Interviewer: The target is the large ribosomal subunit protein bL21, and the sequence shown may be one domain of it: MYAIVRSGGRQHKVAVGDVLEIDKVAAEAGSELRLQPLLLVDGESVTSDLDSLSKVSVTAEVIAETKGPKIRILKFKNKTGYRKRQGHRQRHTQVKVTGIES
The starting design is a nanobody, with residues numbered sequentially along the chain: QVQLVESGGGLVQAGGSLRLSCAASGRSISDYDMAWFRQAPGKEREFVAAVLRNFIEAYADSVKGRFTISRDNAKNTVFLQMNSLKPEDTAVYYCAAAEYPYRYDSEESYDYWGQGTQVTVSS
The structures and binding effects discussed here are all computed, and none of them has been measured in an experiment.

Interviewer: The first replacement is Glu57Leu, in the binder's second CDR loop. Would you expect it to loosen this binder's hold on the target?

Designer: Yes, it is predicted to loosen, and by a plain margin, so the starting design remains the running best. In that design, the binder's Glu57 pairs backbone to backbone with the target's Arg34, and its side chain packs on Arg34 and forms a salt bridge with it. With Leu57, the model settles on no placement it can trust, so there are no new contacts to read. A likely reason is charge: leucine has none to offer a positively charged arginine.

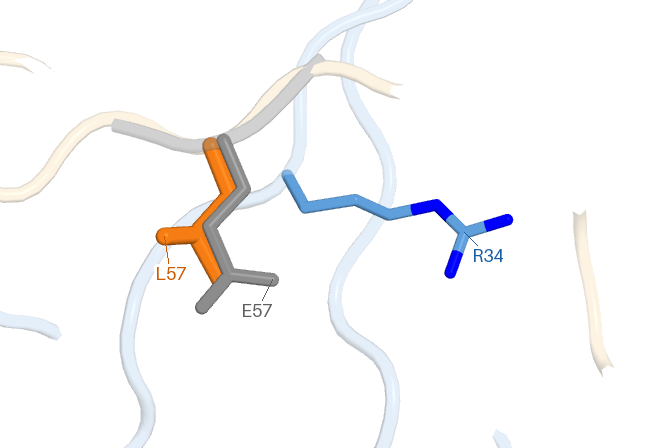
Glu57Leu in close-up, with the old side chain in gray, the new one in orange and the target's Arg34 in blue. In every panel, a dashed line is a polar contact in that particular model; the description keeps to bonds found in a majority of the models.

Interviewer: Next is Tyr104Ala, in the third CDR loop. Would it leave the binder binding the target any differently from the running best?

Designer: Yes, far more weakly, according to the prediction, and the starting design stays in place. Tyr104 pairs with the target's Ala26 through a backbone-to-backbone hydrogen bond, while its ring lies against Ala27. The alanine version gives no reliable pose, so what becomes of those contacts is unknown. The loss probably reflects size, since alanine has almost no side chain with which to cover the target's surface.

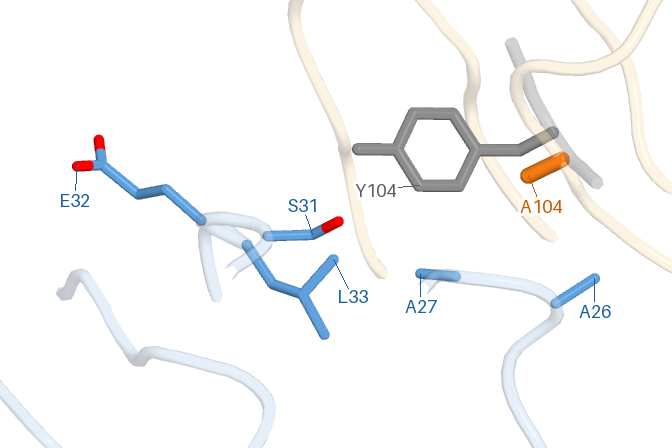
Tyr104Ala in close-up, with the target's Ala26, Ala27, Ser31, Glu32 and Leu33.

Interviewer: One position back in the same loop, take Arg103Gln. Does it compromise binding relative to the running best?

Designer: No, it's a predicted improvement, and a plain one, so the design with Gln103 becomes the running best. Arg103 packs on the target's Glu28 and forms a salt bridge with it. Gln103 gives up that salt bridge, but its side chain hydrogen-bonds to the backbone of Glu28 and packs on both Ala27 and Glu28. The neighboring Tyr104 also picks up a contact with the target's Ser31. My inference is that a neutral, polar side chain suits this spot better than a full positive charge, even with an acidic residue opposite.

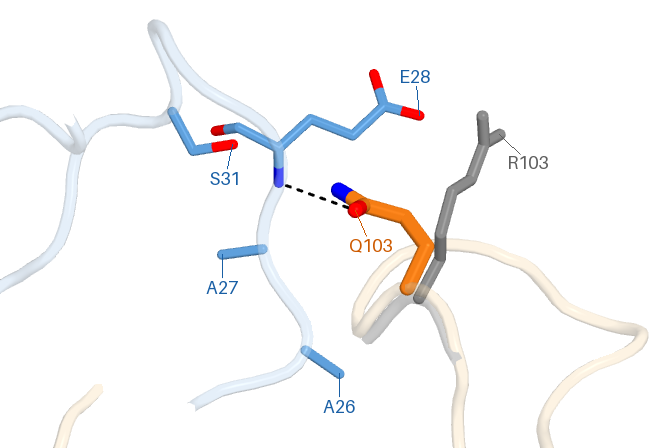
Arg103Gln in close-up, with the target's Ala26, Ala27, Glu28 and Ser31.

Interviewer: Back in the second CDR loop there is Ile56Tyr. Does it help or hurt?

Designer: It hurts, and the predicted drop is large, so the Gln103 design is kept. Ile56 sits among three greasy target residues, Ile22, Leu33 and Leu35. Tyr56 still touches Ile22 and Leu35 but loses Leu33, and it gains packing and a hydrogen bond with the target's Ser7. The new hydrogen bond evidently doesn't make up for the change. Tyrosine is bulkier and more polar than isoleucine, which probably makes it a poor match for a greasy patch.

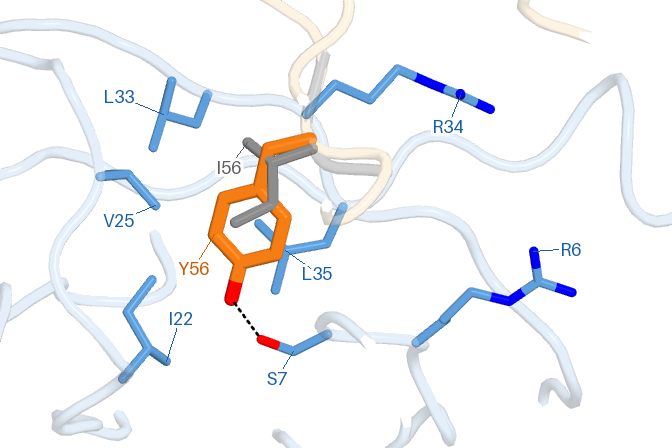
Ile56Tyr in close-up, with the target's Arg6, Ser7, Ile22, Val25, Leu33, Arg34 and Leu35.

Interviewer: Sorry for my English, but I want to ask: after the Asn54Phe mutation, is the predicted binding to the target going down?

Designer: Yes, it goes down plainly, and the running best doesn't change. Asn54, also in the second CDR loop, pairs backbone to backbone with the target's Gly8. Phe54 packs on Gly8 and Asp23, but that pairing is gone. The neighbors shift too: Phe55 trades the target's Arg6 for Gln36, Ile56 leaves Ile22, and Tyr59 leaves Arg34. A large aromatic side chain may simply be too big to fit here without disturbing the loop around it.

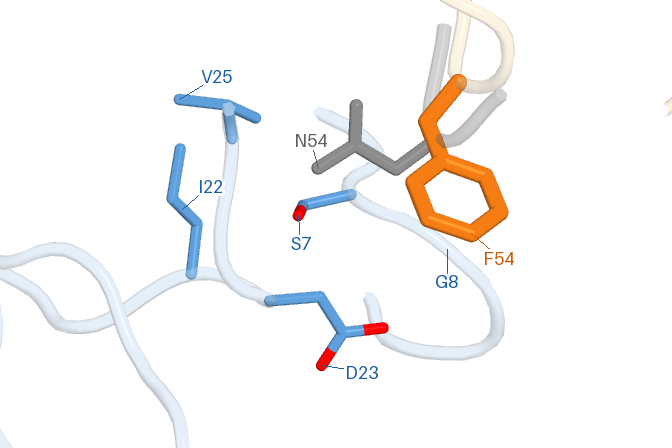
Asn54Phe in close-up, with the target's Ser7, Gly8, Ile22, Asp23 and Val25.

Interviewer: Staying at that position, identify the impact of Asn54Glu on the predicted binding strength of this binder.

Designer: Predicted binding strength decreases, again plainly, so Asn54 is retained. Glu54 makes only marginal contact with the target's Gly8, and the backbone pairing disappears. Ile56 loses Ile22 and Tyr59 loses Arg34, as they do with phenylalanine. Both of these weaker variants lack the backbone bond to Gly8, which suggests that it matters, although the shifts nearby could contribute as well.

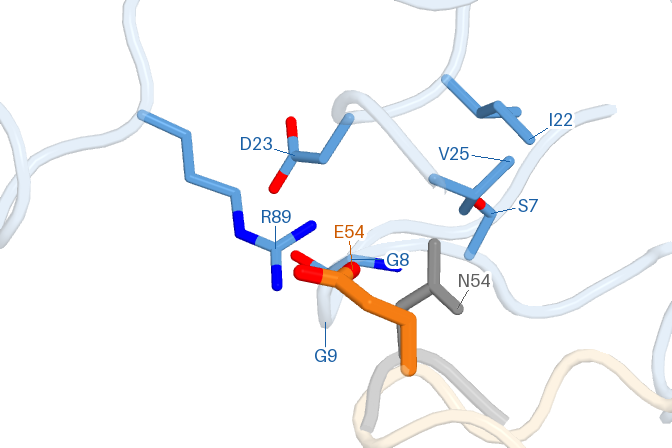
Asn54Glu in close-up, with the target's Ser7, Gly8, Gly9, Ile22, Asp23, Val25 and Arg89.

Interviewer: And Asn54Gln, at the same place: would you expect it to loosen this binder's hold on the target?

Designer: No, the model expects it to tighten, by a plain margin. The running best now carries Gln54 along with Gln103. The backbone bond to the target's Gly8 is kept. The longer side chain adds packing on Gly8 and Val25 and a hydrogen bond to the backbone of Lys24, while Ile56 loses its contact with Ile22. Extra reach in a neutral side chain is a plausible reason for the gain, but this comparison alone doesn't prove it.

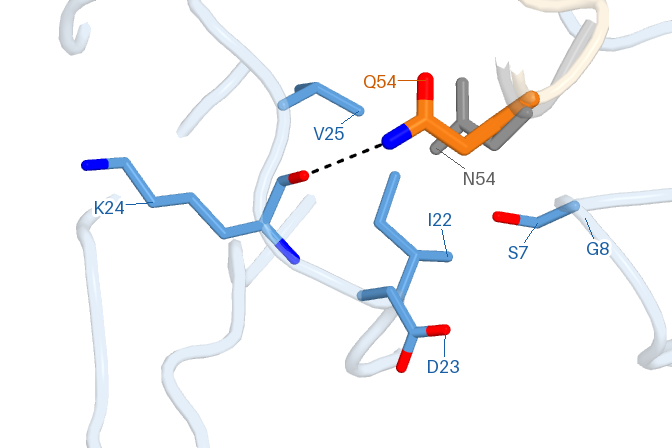
Asn54Gln in close-up, with the target's Ser7, Gly8, Ile22, Asp23, Lys24 and Val25.

Interviewer: Now Leu52Phe, a little earlier in the second CDR loop. Would it leave the binder binding the target any differently from the running best?

Designer: Yes, more strongly, by the model's estimate, and the difference is plain. Phe52 joins Gln54 and Gln103 in the running best. Leu52 packs on the target's Val25, and Phe52 covers both Val25 and Ala26. The likely reason is size: a broader greasy side chain covers more of a greasy surface.

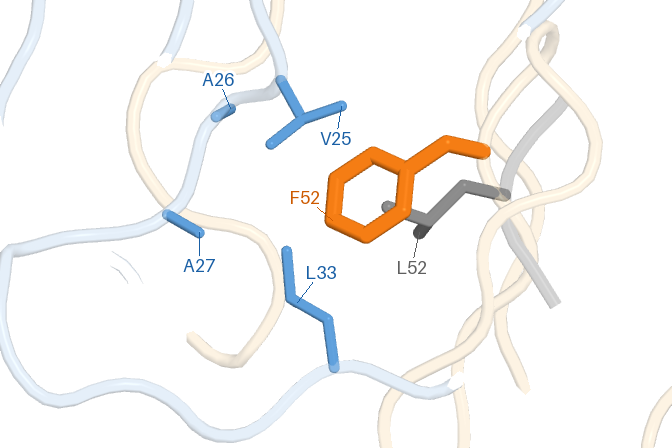
Leu52Phe in close-up, with the target's Val25, Ala26, Ala27 and Leu33.

Interviewer: In the third CDR loop, consider Pro101Glu. Does it compromise binding relative to the running best?

Designer: Yes, the prediction is that it compromises it, plainly, so Pro101 stays. The listed contact is the same before and after: Pro101 packs on the target's Ala26, and so does Glu101. Contacts therefore don't explain the loss. One cautious guess is that a charged side chain is unhappy against a small greasy residue like alanine.

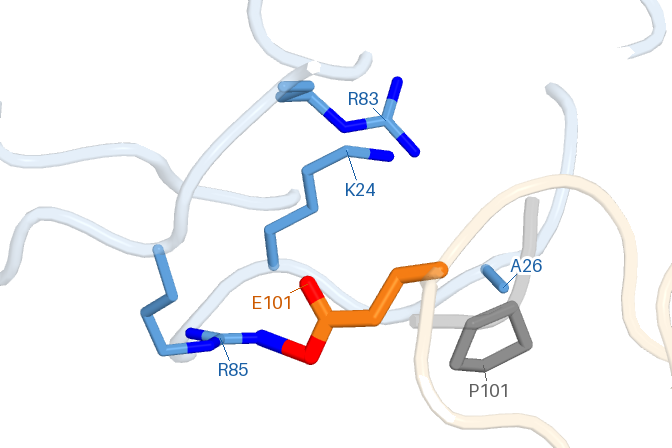
Pro101Glu in close-up, with the target's Lys24, Ala26, Arg83 and Arg85.

Interviewer: The same position with a much smaller residue, then: Pro101Gly. Does it help or hurt?

Designer: Neither, as far as the model can tell. The two designs come out about level, and the running best keeps its proline. Gly101 has no side chain to speak of and hardly meets the target's Ala26, yet the prediction barely moves. That suggests the proline's packing contributes little, and that the trouble with glutamate comes from what it brings, not from the loss of proline.

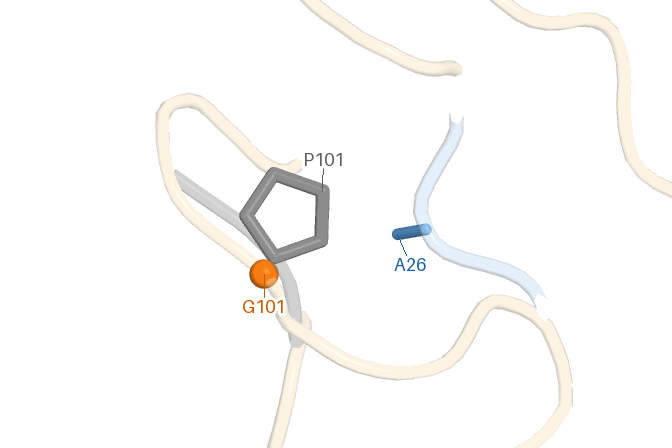
Pro101Gly in close-up, with the target's Ala26.

Interviewer: Sorry for my English again: after the Glu57Pro mutation, is the predicted binding to the target going down?

Designer: Yes, it goes down a long way, and Glu57 is kept. In the running best, Glu57 has its backbone pairing, packing and salt bridge with the target's Arg34. The proline variant yields no dependable pose. Proline lacks the negative charge, as leucine does, and it also lacks the backbone N–H that other residues have. That second lack may be why the predicted loss is larger than with leucine.

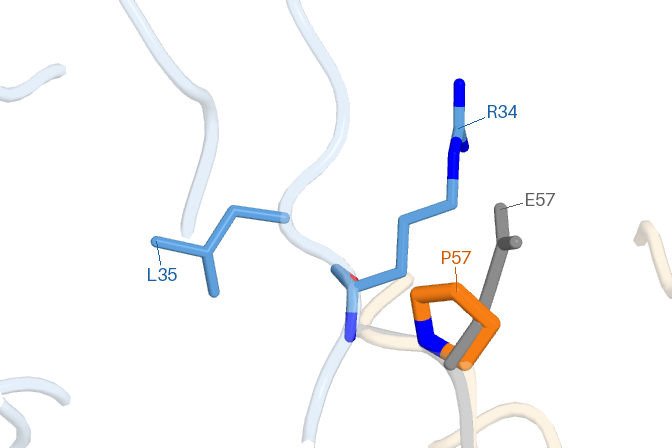
Glu57Pro laid onto the earlier design's pose, with the target's Arg34 and Leu35.

Interviewer: Returning to position 52, identify the impact of Phe52Tyr on the predicted binding strength of this binder.

Designer: Predicted binding strength decreases, by a plain amount, so Phe52 stays. Tyr52 keeps the packing on the target's Val25 and Ala26 and even adds a hydrogen bond to the backbone of Ala26. On contacts alone it looks richer, yet it ranks lower. The hydroxyl group is the only difference between the two side chains, so the likely reading is that placing this polar group at a greasy spot costs more than the new bond returns.

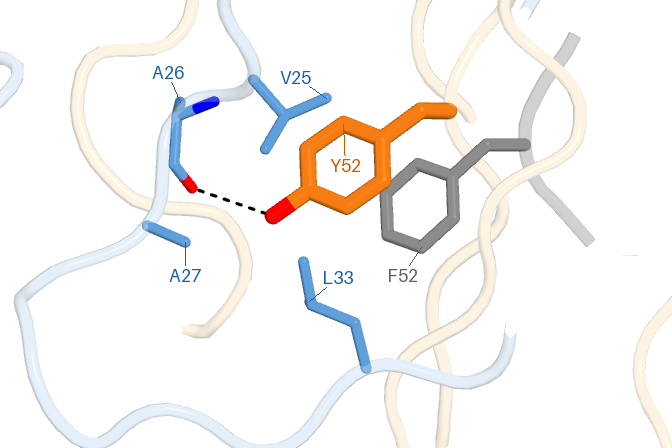
Phe52Tyr in close-up, with the target's Val25, Ala26, Ala27 and Leu33.

Interviewer: What about Phe52Glu? Would you expect it to loosen this binder's hold on the target?

Designer: Yes, the model has it loosening greatly, and the running best is unchanged. No believable pose comes out for Glu52, so its contacts can't be compared with the packing of Phe52 on Val25 and Ala26. The probable cause is a negative charge where the target offers greasy side chains.

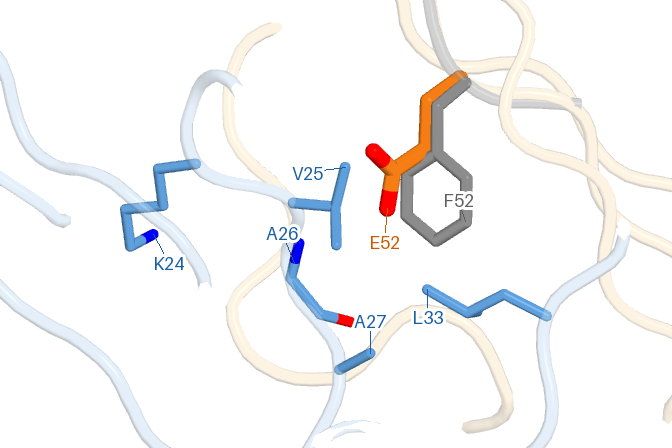
Phe52Glu laid onto the earlier design's pose, with the target's Lys24, Val25, Ala26, Ala27 and Leu33.

Interviewer: Over to Tyr104Lys. Would it leave the binder binding the target any differently from the running best?

Designer: Yes, more weakly, the model says, by a plain margin, and Tyr104 remains. Lys104 keeps the backbone bond to the target's Ala26 and the packing on Ala27, but loses Ser31. Other parts of the interface change as well: Glu57 loses its packing and salt bridge with Arg34, and Gln103 loses its hydrogen bond to the backbone of Glu28, while Gln54 gains one to the backbone of Asp23. Lysine has no aromatic ring, which may be part of the problem, but the distant losses could matter just as much.

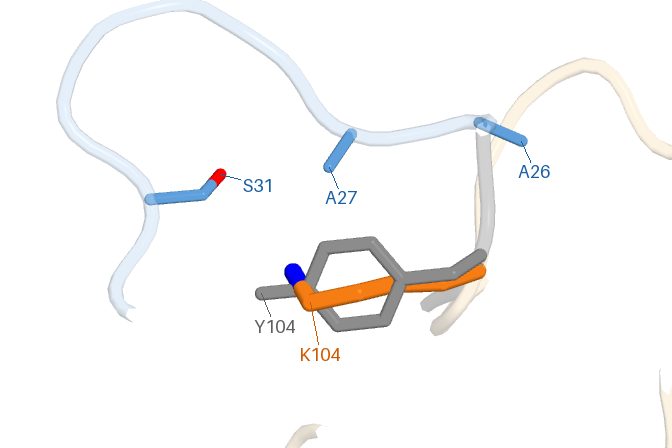
Tyr104Lys in close-up, with the target's Ala26, Ala27 and Ser31.

Interviewer: Next, Ile56Leu. Does it compromise binding relative to the running best?

Designer: No, it is predicted to match it, so the isoleucine is simply left in place. Leu56 keeps all three greasy contacts, with the target's Ile22, Leu33 and Leu35, and adds one with Ser7. Leucine and isoleucine are equally greasy and the same size, so a near tie makes chemical sense.

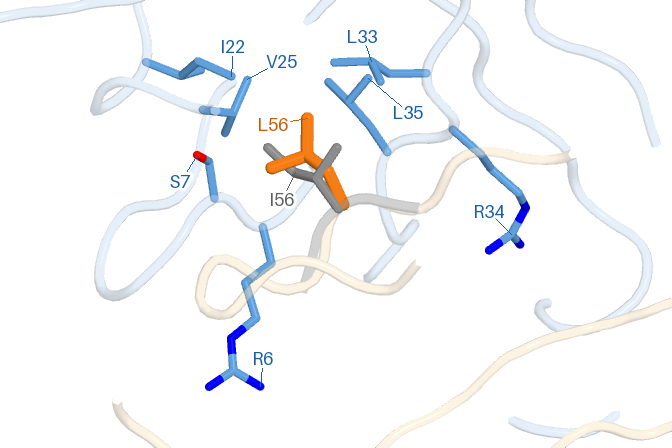
Ile56Leu in close-up, with the target's Arg6, Ser7, Ile22, Val25, Leu33, Arg34 and Leu35.

Interviewer: And Gln54Gly: does it help or hurt?

Designer: Neither; the prediction is about the same, and Gln54 stays in the running best. There, Gln54 packs on the target's Ser7 and Gly8, and its side chain hydrogen-bonds to the backbone of Lys24. Gly54 loses all of that and keeps only the backbone bond to Gly8. So the glutamine's extra contacts may add less than they seemed to, and the contacts don't fully explain its earlier gain over asparagine.

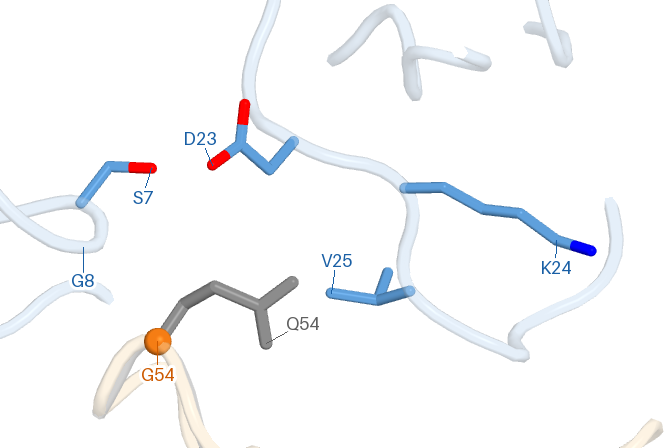
Gln54Gly in close-up, with the target's Ser7, Gly8, Asp23, Lys24 and Val25.

Interviewer: Sorry for my English once more: after the Ile56Pro mutation, is the predicted binding to the target going down?

Designer: Yes, it goes down sharply, and Ile56 is retained. The model finds no convincing pose for Pro56, so the fate of the contacts with Ile22, Leu33 and Leu35 can't be read. Proline is smaller than isoleucine and far more rigid, and either property could spoil the fit.

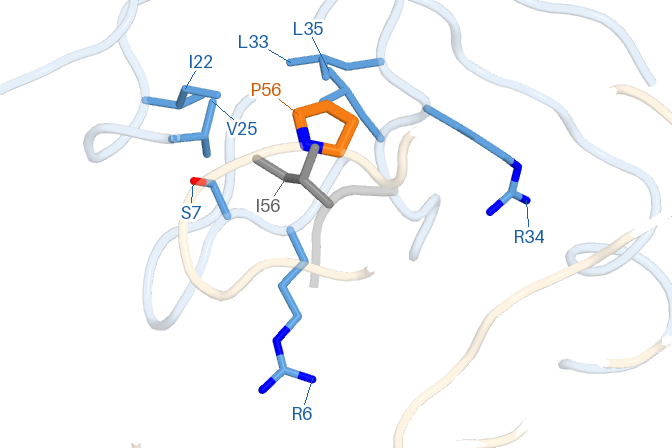
Ile56Pro laid onto the earlier design's pose, with the target's Arg6, Ser7, Ile22, Val25, Leu33, Arg34 and Leu35.

Interviewer: Identify the impact of Tyr104Leu on the predicted binding strength of this binder.

Designer: Predicted binding strength decreases by a large amount, so the running best stands. Leu104 keeps the backbone bond to the target's Ala26 and packs on Ala26 and Ala27, but it loses Ser31. Nearby, Gln103 no longer packs on Glu28, and its hydrogen bond moves from that residue's backbone to its side chain. Since leucine is greasy and fairly large, grease alone doesn't seem to replace tyrosine's polar aromatic ring.

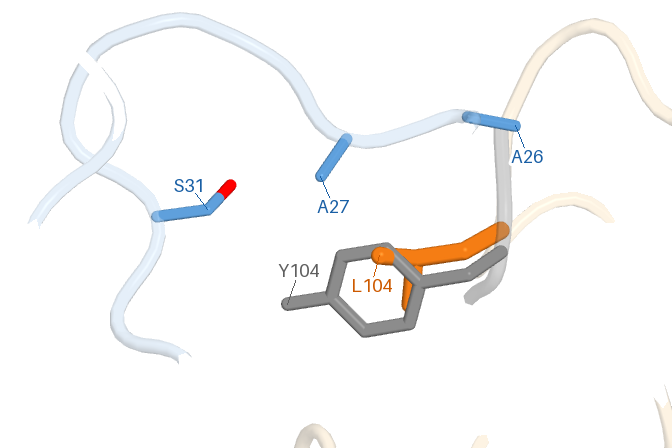
Tyr104Leu in close-up, with the target's Ala26, Ala27 and Ser31.

Interviewer: Which design is the overall best, and how does it compare with the start?

Designer: It is the one carrying Leu52Phe, Asn54Gln and Arg103Gln, and it is predicted to bind far better than the starting design. Its sequence is: QVQLVESGGGLVQAGGSLRLSCAASGRSISDYDMAWFRQAPGKEREFVAAVFRQFIEAYADSVKGRFTISRDNAKNTVFLQMNSLKPEDTAVYYCAAAEYPYQYDSEESYDYWGQGTQVTVSS

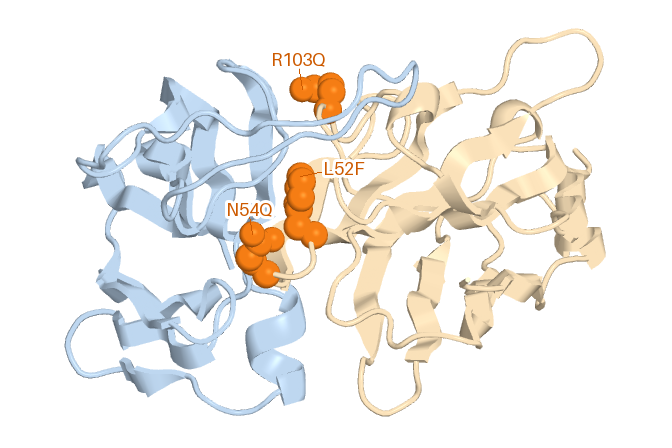
The whole final complex, with the target in pale blue, the binder in pale orange and the side chains that differ from the start as orange spheres.

Interviewer: So what does this target want from a binder?

Designer: The predictions favor a second CDR loop that lays greasy side chains on greasy target residues. Position 52 does best with phenylalanine against Val25 and Ala26; a hydroxyl there costs something, and a negative charge costs a lot. Position 56 wants isoleucine or leucine among Ile22, Leu33 and Leu35, and neither tyrosine nor proline.

Position 57 favors glutamate facing Arg34, with leucine worse and proline worse still. At position 54, the variants that keep the backbone bond to Gly8 do better than the phenylalanine and glutamate that lose it. Glutamine and glycine come out about level there, so the side chain's own share is uncertain.

In the third CDR loop, tyrosine at 104 is the clearest need: alanine, lysine and leucine all fall short, even though the last two keep the backbone bond to Ala26. Position 103 prefers neutral glutamine to arginine beside Glu28. Position 101 tolerates proline or glycine, but glutamate is best avoided. Lys64, in the framework, forms a salt bridge with the target's Glu32, and Phe55 packs on Arg6, but neither was varied, so their importance remains open.